The binder covers a patch of NTF2-related export protein where a helix, the loop that follows it and several neighboring strands meet. This surface mixes hydrophobic side chains with polar groups and exposed backbone. The binder is a helical minibinder of 67 residues that faces the patch with its first and third helices.

Target sequence: MSSLAAKRSEDEEICQDASKFMALYNDLADIRRSRIGLIYDADDATLLWNGNVIRGTQEITGFWNALPTTQHELSYMDAHLMDPSSASKNLVVQVMGTVSLGGISRAYNQVLILVSLAGNYKIKSDCMRLLNKIVVL

Starting binder: SKAQKEIDKLFEQAQKIHERYKKNKDEEKFAKDKEKLEKDLEKFKKKYKGKLKLYVGYIDVIKQFVS

Here is the predicted structure of the unmutated complex.
């Protein structure tokens, strides 16, 4: 009973952290894209975007800036500690949603590994996959 | 950049193909327009081979519009 209440409070805190991070991510990707490299781990970050592997923050920023304008809508998010026994508070974040490109929305899945560095979360691994084509009425 | 302007035009081409097919459902016209776009994409890939990693995501998006 008491361990259930403590576990729920920890899960809520993790989900709040992940929710704030994903709001920042989508704002950068959709509105302030030139700054998106700032949320990736400067030392070692990988983006796997719809089967395309891009390594390093400079290359990831260039990749994002070359894409047409996006608009992401978050539908589902789940988050948990990667290793609850570790002093590092690394997060696994799972996202489902839709992304609009040129007036067409596509369903997507996304999994991020976030590391905590100097009090801020940074992306170490970003895996995004566009799913089936969705026609917007 | 020159490459960016060219792939933006390819995206506009893909958008027009998509909208025309959505409107008229002309399968033969769509197939011909798609074939031309695919040839133009291959020319782009050859012309900008050294920068191709930058545009792989954009190319995927363009292809999705005519799939």
């Amino acid at each position: 009973m008491s361990s259930l209440a403590a576990k729920r409070s920890e899960d809520e805190e993790i989900c709040q952290d992940a929710s704030k991070f994903m709001a920042l991510y989508n704002d950068l990707a959709d509105i302030r894209r030139s700054r998106i490299g700032l949320i990736y781990d400067a030392d070692d970050a990988t983006l796997l975007w719809n089967g395309n592997v891009i390594r390093g923050t400079q290359e990831i920023t260039g990749f994002w800036n070359a894409l047409p304008t996006t608009q992401h809508e978050l539908s589902y998010m789940d988050a948990h500690l990667m290793d609850p026994s570790s002093a590092s508070k690394n997060l696994v974040v799972q996202v489902m949603g839709t992304v609009s490109l040129g007036g067409i929305s596509r369903a997507y899945n996304q999994v991020l590994i976030l590391v905590s560095l100097a009090g801020n979360y940074k992306i170490k691994s970003d895996c995004m996959r566009l799913l089936n084509k969705i026609v917007v009425l | 950049s020159k490459a960016q302007k060219e792939i933006d035009k390819l995206f506009e081409q893909a958008q027009k193909i998509h909208e025309r097919y959505k409107k008229n459902k002309d399968e033969e016209k769509f197939a011909k327009d798609k074939e031309k776009l695919e040839k133009d994409l291959e020319k782009f890939k050859k012309k900008y081979k050294g920068k191709l990693k930058l545009y792989v995501g954009y190319i995927d998006v363009i292809k999705q519009f005519v799939s």

All structures and effects described here are computed predictions, untested by experiment. Each mutant is built from and compared with the template, the best design up to that point.

## Mutant 1: H18M

His18, in helix 1 of the binder, rests against target Ile104. Once H18M is made, the binder is predicted to grip the target about as tightly as the template does. Met18 only grazes target Lys133. Elsewhere, binder Phe11 leaves target Pro68, while binder Asp60 exchanges its hydrogen bond to target Asn52 for contacts with target Trp49, Asn50 and Arg106. These gains and losses may cancel, and His18 stays.

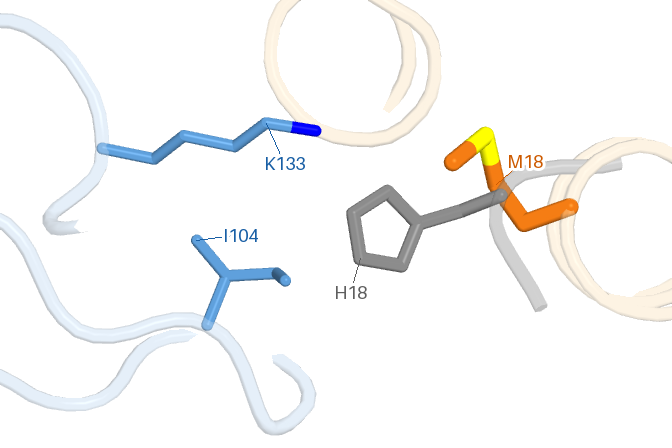
H18M beside target Ile104 and Lys133, with the old side chain in gray, the new one in orange and target residues in blue. Throughout, dashed lines are the polar contacts of just the one model drawn; the discussion ignores those that don't recur across predictions.

## Mutant 2: Y58W

Binder Tyr58, in helix 3, lies against Leu67 and Pro68 in a target loop. The complex bearing Y58W is likely far looser than with the template. The mutant cannot be placed reliably on the target, so its contacts are unknown. One possibility is that the larger indole ring does not fit the space that tyrosine occupies. Tyr58 is retained.

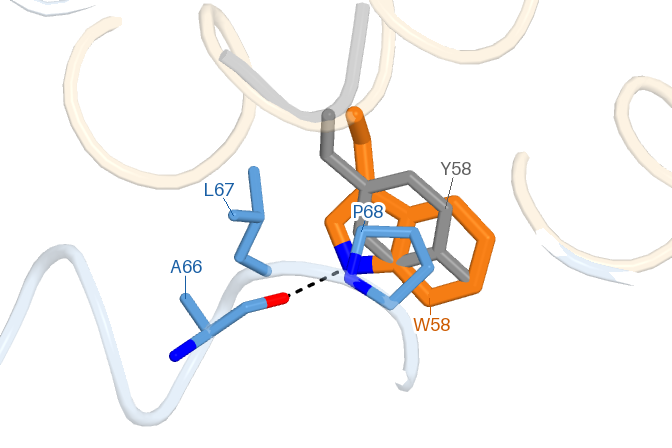
Y58W with target Ala66, Leu67 and Pro68.

## Mutant 3: Q64Y

Binder Gln64, near the end of helix 3, lies along target Arg106 and hydrogen-bonds to it. Q64Y is expected to leave the strength of the complex essentially unchanged. Tyr64 still leans on target Arg106, reaches target Leu130 and hydrogen-bonds to target Asn50 instead. One set of polar and packing contacts seems to replace another, and the template stands.

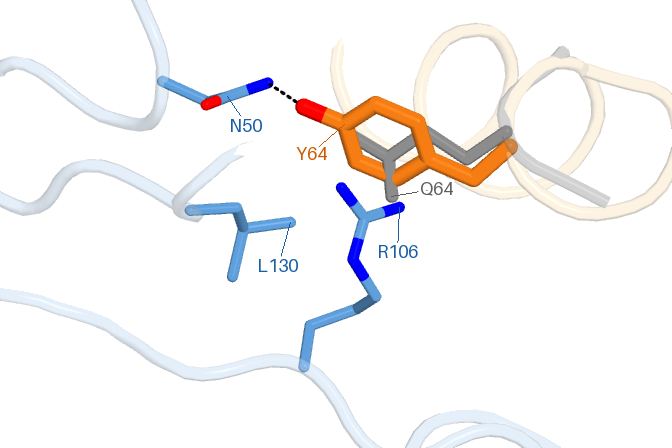
Q64Y with target Asn50, Arg106 and Leu130.

## Mutant 4: Y55F

Tyr55, in binder helix 3, covers Ala66 of the target helix. With Y55F, the binder is expected to bind about as tightly. Phe55 makes the same contact, which suggests that the ring supplies the packing and the hydroxyl adds little. The substitution is not carried forward.

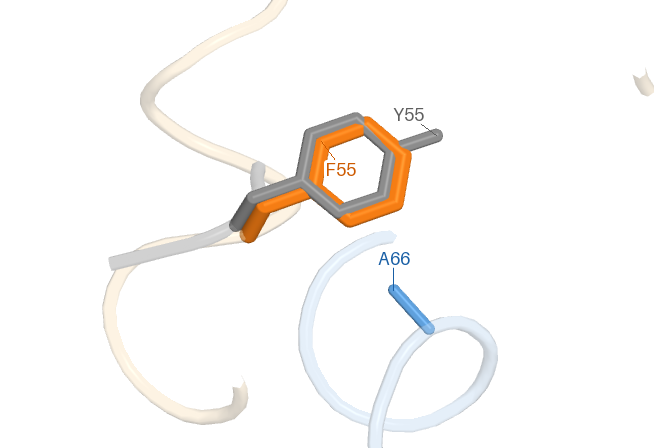
Y55F with target Ala66.

## Mutant 5: L54V

Binder Leu54, in helix 3, sits over Gly62 of the target helix. Once L54V is made, the predicted grip is about as firm as the template's. The shorter valine only brushes target Gly62, Phe63 and Ala66, so close packing here appears to contribute little. The template keeps Leu54.

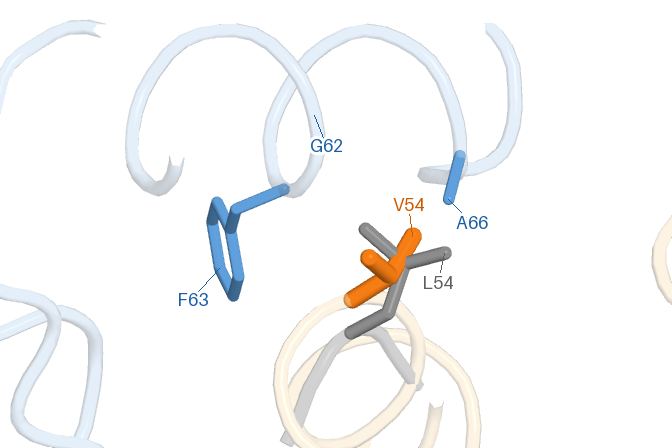
L54V with target Gly62, Phe63 and Ala66.

## Mutant 6: V61M

Binder Val61, in helix 3, packs against Trp49 and Leu101 on the target's strands. The complex formed with V61M is likely much looser than with the template. Met61 retains the contact with target Leu101 but meets target Pro68 in place of Trp49. A compact, branched side chain probably suits this hydrophobic site better than a long, flexible one. Val61 stays.

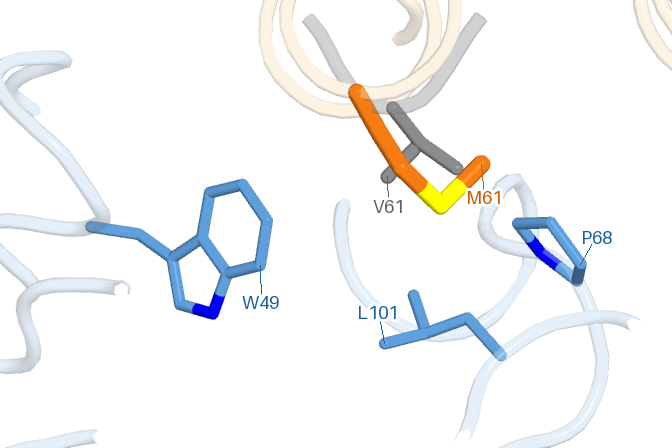
V61M with target Trp49, Pro68 and Leu101.

## Mutant 7: Q4N

Gln4, near the start of binder helix 1, hydrogen-bonds to the backbone of target Ala66. Q4N is expected to weaken the complex greatly. No dependable bound arrangement emerges for this mutant. Asparagine keeps the amide but is one methylene shorter, so the reach of the side chain may matter. The substitution is discarded.

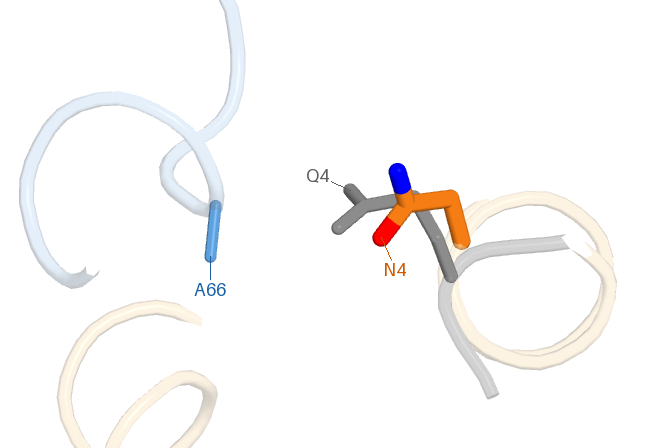
Q4N with target Ala66.

## Mutant 8: K53R

Binder Lys53, in helix 3, makes only glancing contact with target Phe63. With K53R, the binder is expected to hold on about as tightly as before. Arg53 forms a salt bridge with target Glu59. Ion pairs at the rim of an interface compete with water and often yield little net energy, which may be the case here. Lys53 remains.

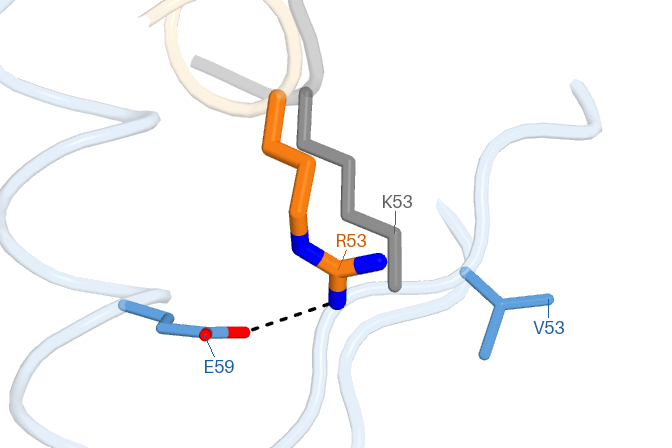
K53R with target Val53 and Glu59.

## Mutant 9: V56Y

Val56, in binder helix 3, touches target Asn52. Once V56Y is made, the binder is predicted to grip about as well as the template. Despite its size, Tyr56 only skims target Asn52. The position seems to accommodate a ring without offering it a useful partner, and the template is unchanged.

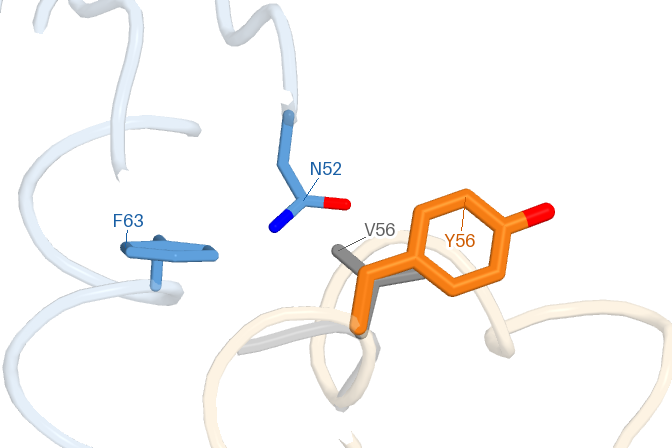
V56Y with target Asn52 and Phe63.

## Mutant 10: Y58E

This substitution replaces binder Tyr58, whose ring rests on target Leu67 and Pro68, with an acidic residue. The complex bearing Y58E is likely far looser than with the template. Its bound geometry is too uncertain to assign contacts. Glutamate presumably loses the ring's packing and brings a charge to a nonpolar surface. Together with Y58W, this suggests that both size and chemistry matter, and Tyr58 stays.

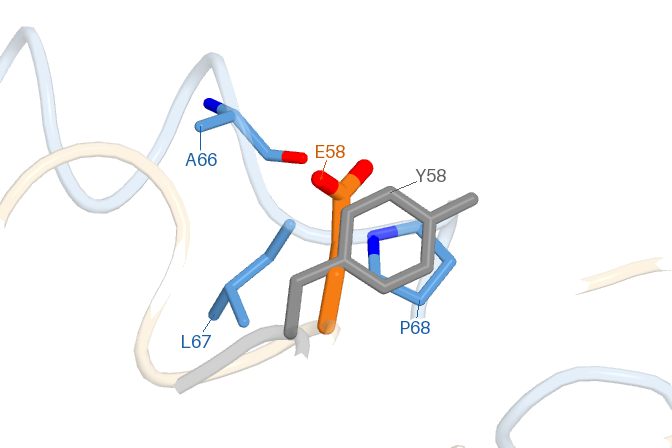
Y58E laid onto the template's pose, with target Ala66, Leu67 and Pro68.

## Mutant 11: Q4L

Here binder Gln4, with its hydrogen bond to the backbone of target Ala66, gives way to a nonpolar residue. Q4L is expected to weaken the complex severely. Leu4 makes only faint contact with target Ala66, and its side chain cannot form hydrogen bonds. Read alongside Q4N, the result suggests a preference for both length and polarity. The mutant is set aside.

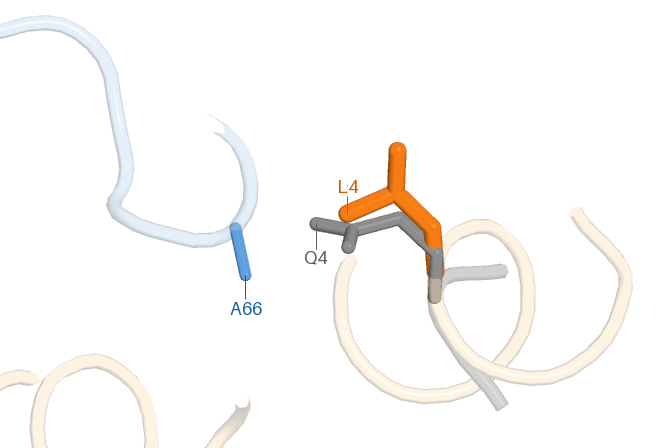
Q4L with target Ala66.

## Mutant 12: F65I

Binder Phe65, at the end of helix 3, spans target Leu101, Gly102 and Ile104. With F65I, the binder is expected to bind more tightly. Ile65 itself packs only against target Ile104, but its neighbors gain contacts. Binder Asp60 hydrogen-bonds to target Asn50, binder Val61 meets target Pro68, and the backbone of binder Gln64 hydrogen-bonds to target Arg106. The smaller side chain may let the helix settle more favorably on the surface. The F65I mutant becomes the template.

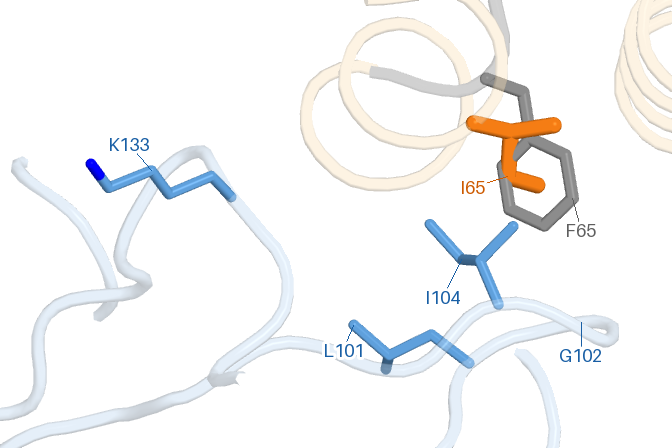
F65I with target Leu101, Gly102, Ile104 and Lys133.

## Mutant 13: V61M

In the new template, binder Val61 lies against target Pro68 and Leu101. Once V61M is made in this background, the binder is predicted to grip more loosely. Met61 touches target Trp49 and Leu67 as well as both earlier partners, yet binder Asp60 loses its hydrogen bond to target Asn50. The longer side chain may crowd the site, so more contact need not mean a better fit. Val61 is again retained.

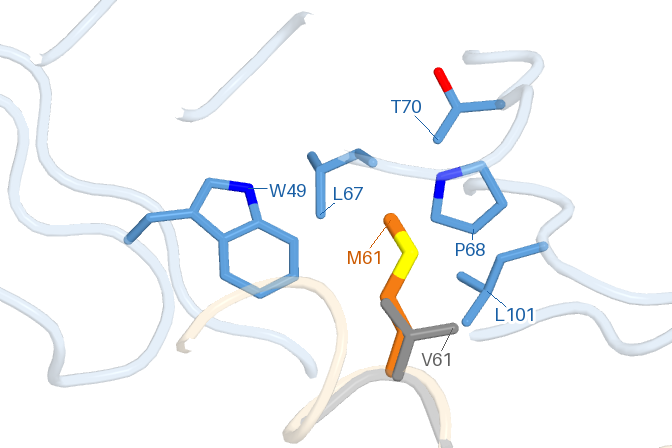
V61M with target Trp49, Leu67, Pro68, Thr70 and Leu101.

## Mutant 14: E19K

Glu19, in binder helix 1, has no persistent contact with the target. The complex bearing E19K is likely no different in strength from that of the template. Lys19 finds no lasting partner either, so the reversed charge is probably too distant to matter. Glu19 is kept.

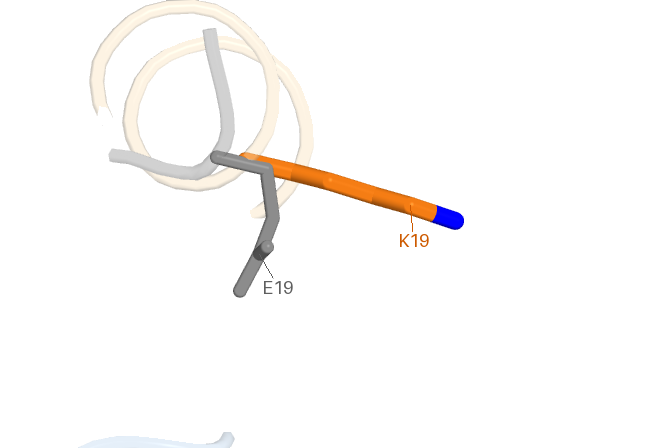
E19K, with no target residue near enough to be drawn.

## Mutant 15: Q4R

Binder Gln4 still hydrogen-bonds to the backbone of target Ala66 in this template. Q4R is expected to strengthen the complex. Arg4 only lightly touches target Asn65 and Ala66, without the original hydrogen bond, while binder Ile65 gains packing against target Gly102. These contacts do not fully explain the gain. Arginine, like glutamine and unlike asparagine or leucine, is both long and polar, and that combination may matter more than one particular bond. Q4R joins F65I in the template.

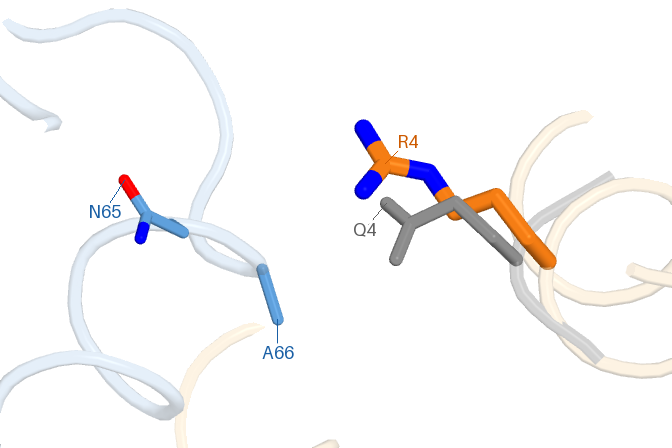
Q4R with target Asn65 and Ala66.

## Mutant 16: K25G

Lys25 lies in a binder loop and makes no lasting contact with the target. With K25G, the binder is expected to bind about as tightly. Gly25 also stays clear of the interface, and the loop apparently tolerates the added flexibility. The template keeps Lys25.

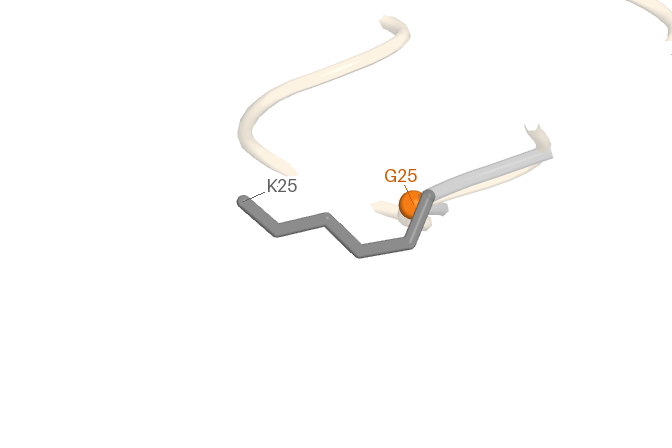
K25G, with no target residue close enough to show.

## Mutant 17: E19N

This substitution removes the charge of binder Glu19, which has no regular partner on the target. Once E19N is made, the predicted grip is much like the template's. Asn19 remains unengaged as well. As with E19K, the position appears to have little bearing on binding, and Glu19 stays.

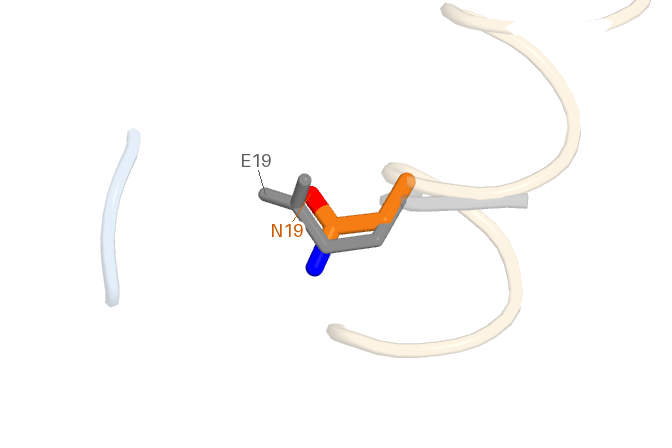
E19N, with no target residue within drawing range.

## Mutant 18: Q15A

In the template, Gln15 of binder helix 1 hydrogen-bonds to the backbone of Gly102 in a target loop. The complex bearing Q15A is likely far looser. Ala15 loses that bond and merely grazes target Ile104. Binder Phe11 also slips from target Pro68, and binder Asp60 and Gln64 lose hydrogen bonds to target Asn50 and Arg106, respectively. A new bond from binder Arg4 to the backbone of target Asn65 apparently cannot compensate. Gln15 probably helps to position both contacting helices, and it is retained.

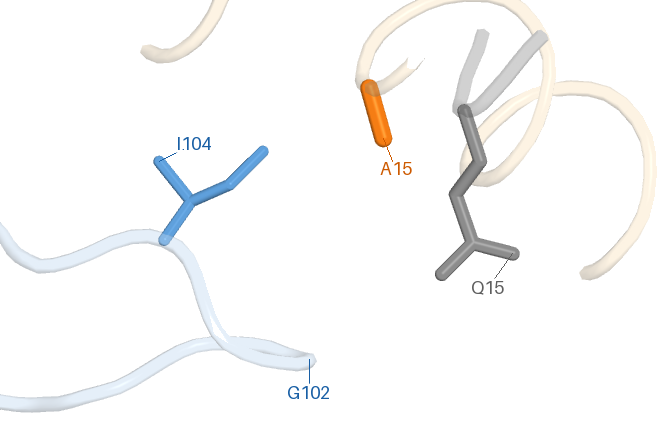
Q15A with target Gly102 and Ile104.

## The resulting design

The best design carries Q4R/F65I. It is predicted to bind more tightly than the starting binder, and its interface is modelled with confidence.

Final binder: SKARKEIDKLFEQAQKIHERYKKNKDEEKFAKDKEKLEKDLEKFKKKYKGKLKLYVGYIDVIKQIVS

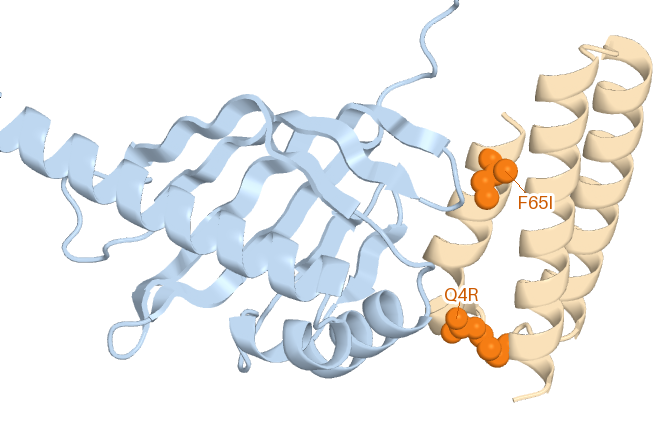
The whole final complex, with the target in pale blue, the binder in pale orange and the Q4R/F65I side chains as orange spheres.

For this target, the predictions favor closely fitted hydrophobic side chains along binder helix 3. These are a tyrosine at position 58 against target Pro68, a compact valine at 61 against target Pro68 and Leu101, and isoleucine in preference to phenylalanine at 65, over target Gly102 and Ile104.

Around this core they favor polar side chains with reach: glutamine at binder position 15, bonding to the backbone of target Gly102, and a long polar residue at 4, where arginine fares best among those tried. Binder Phe11 adds packing, and binder Asp60 bonds to target Asn50 and Asn52, although neither position is varied here. Binder positions 18, 53, 54, 55, 56 and 64 accept the substitutions tried with little predicted effect, as do 19 and 25 away from the interface.

The changes to avoid in the binder, according to the predictions, are tryptophan or glutamate at 58, methionine at 61, a shorter amide or leucine at 4, and truncation of Gln15 to alanine.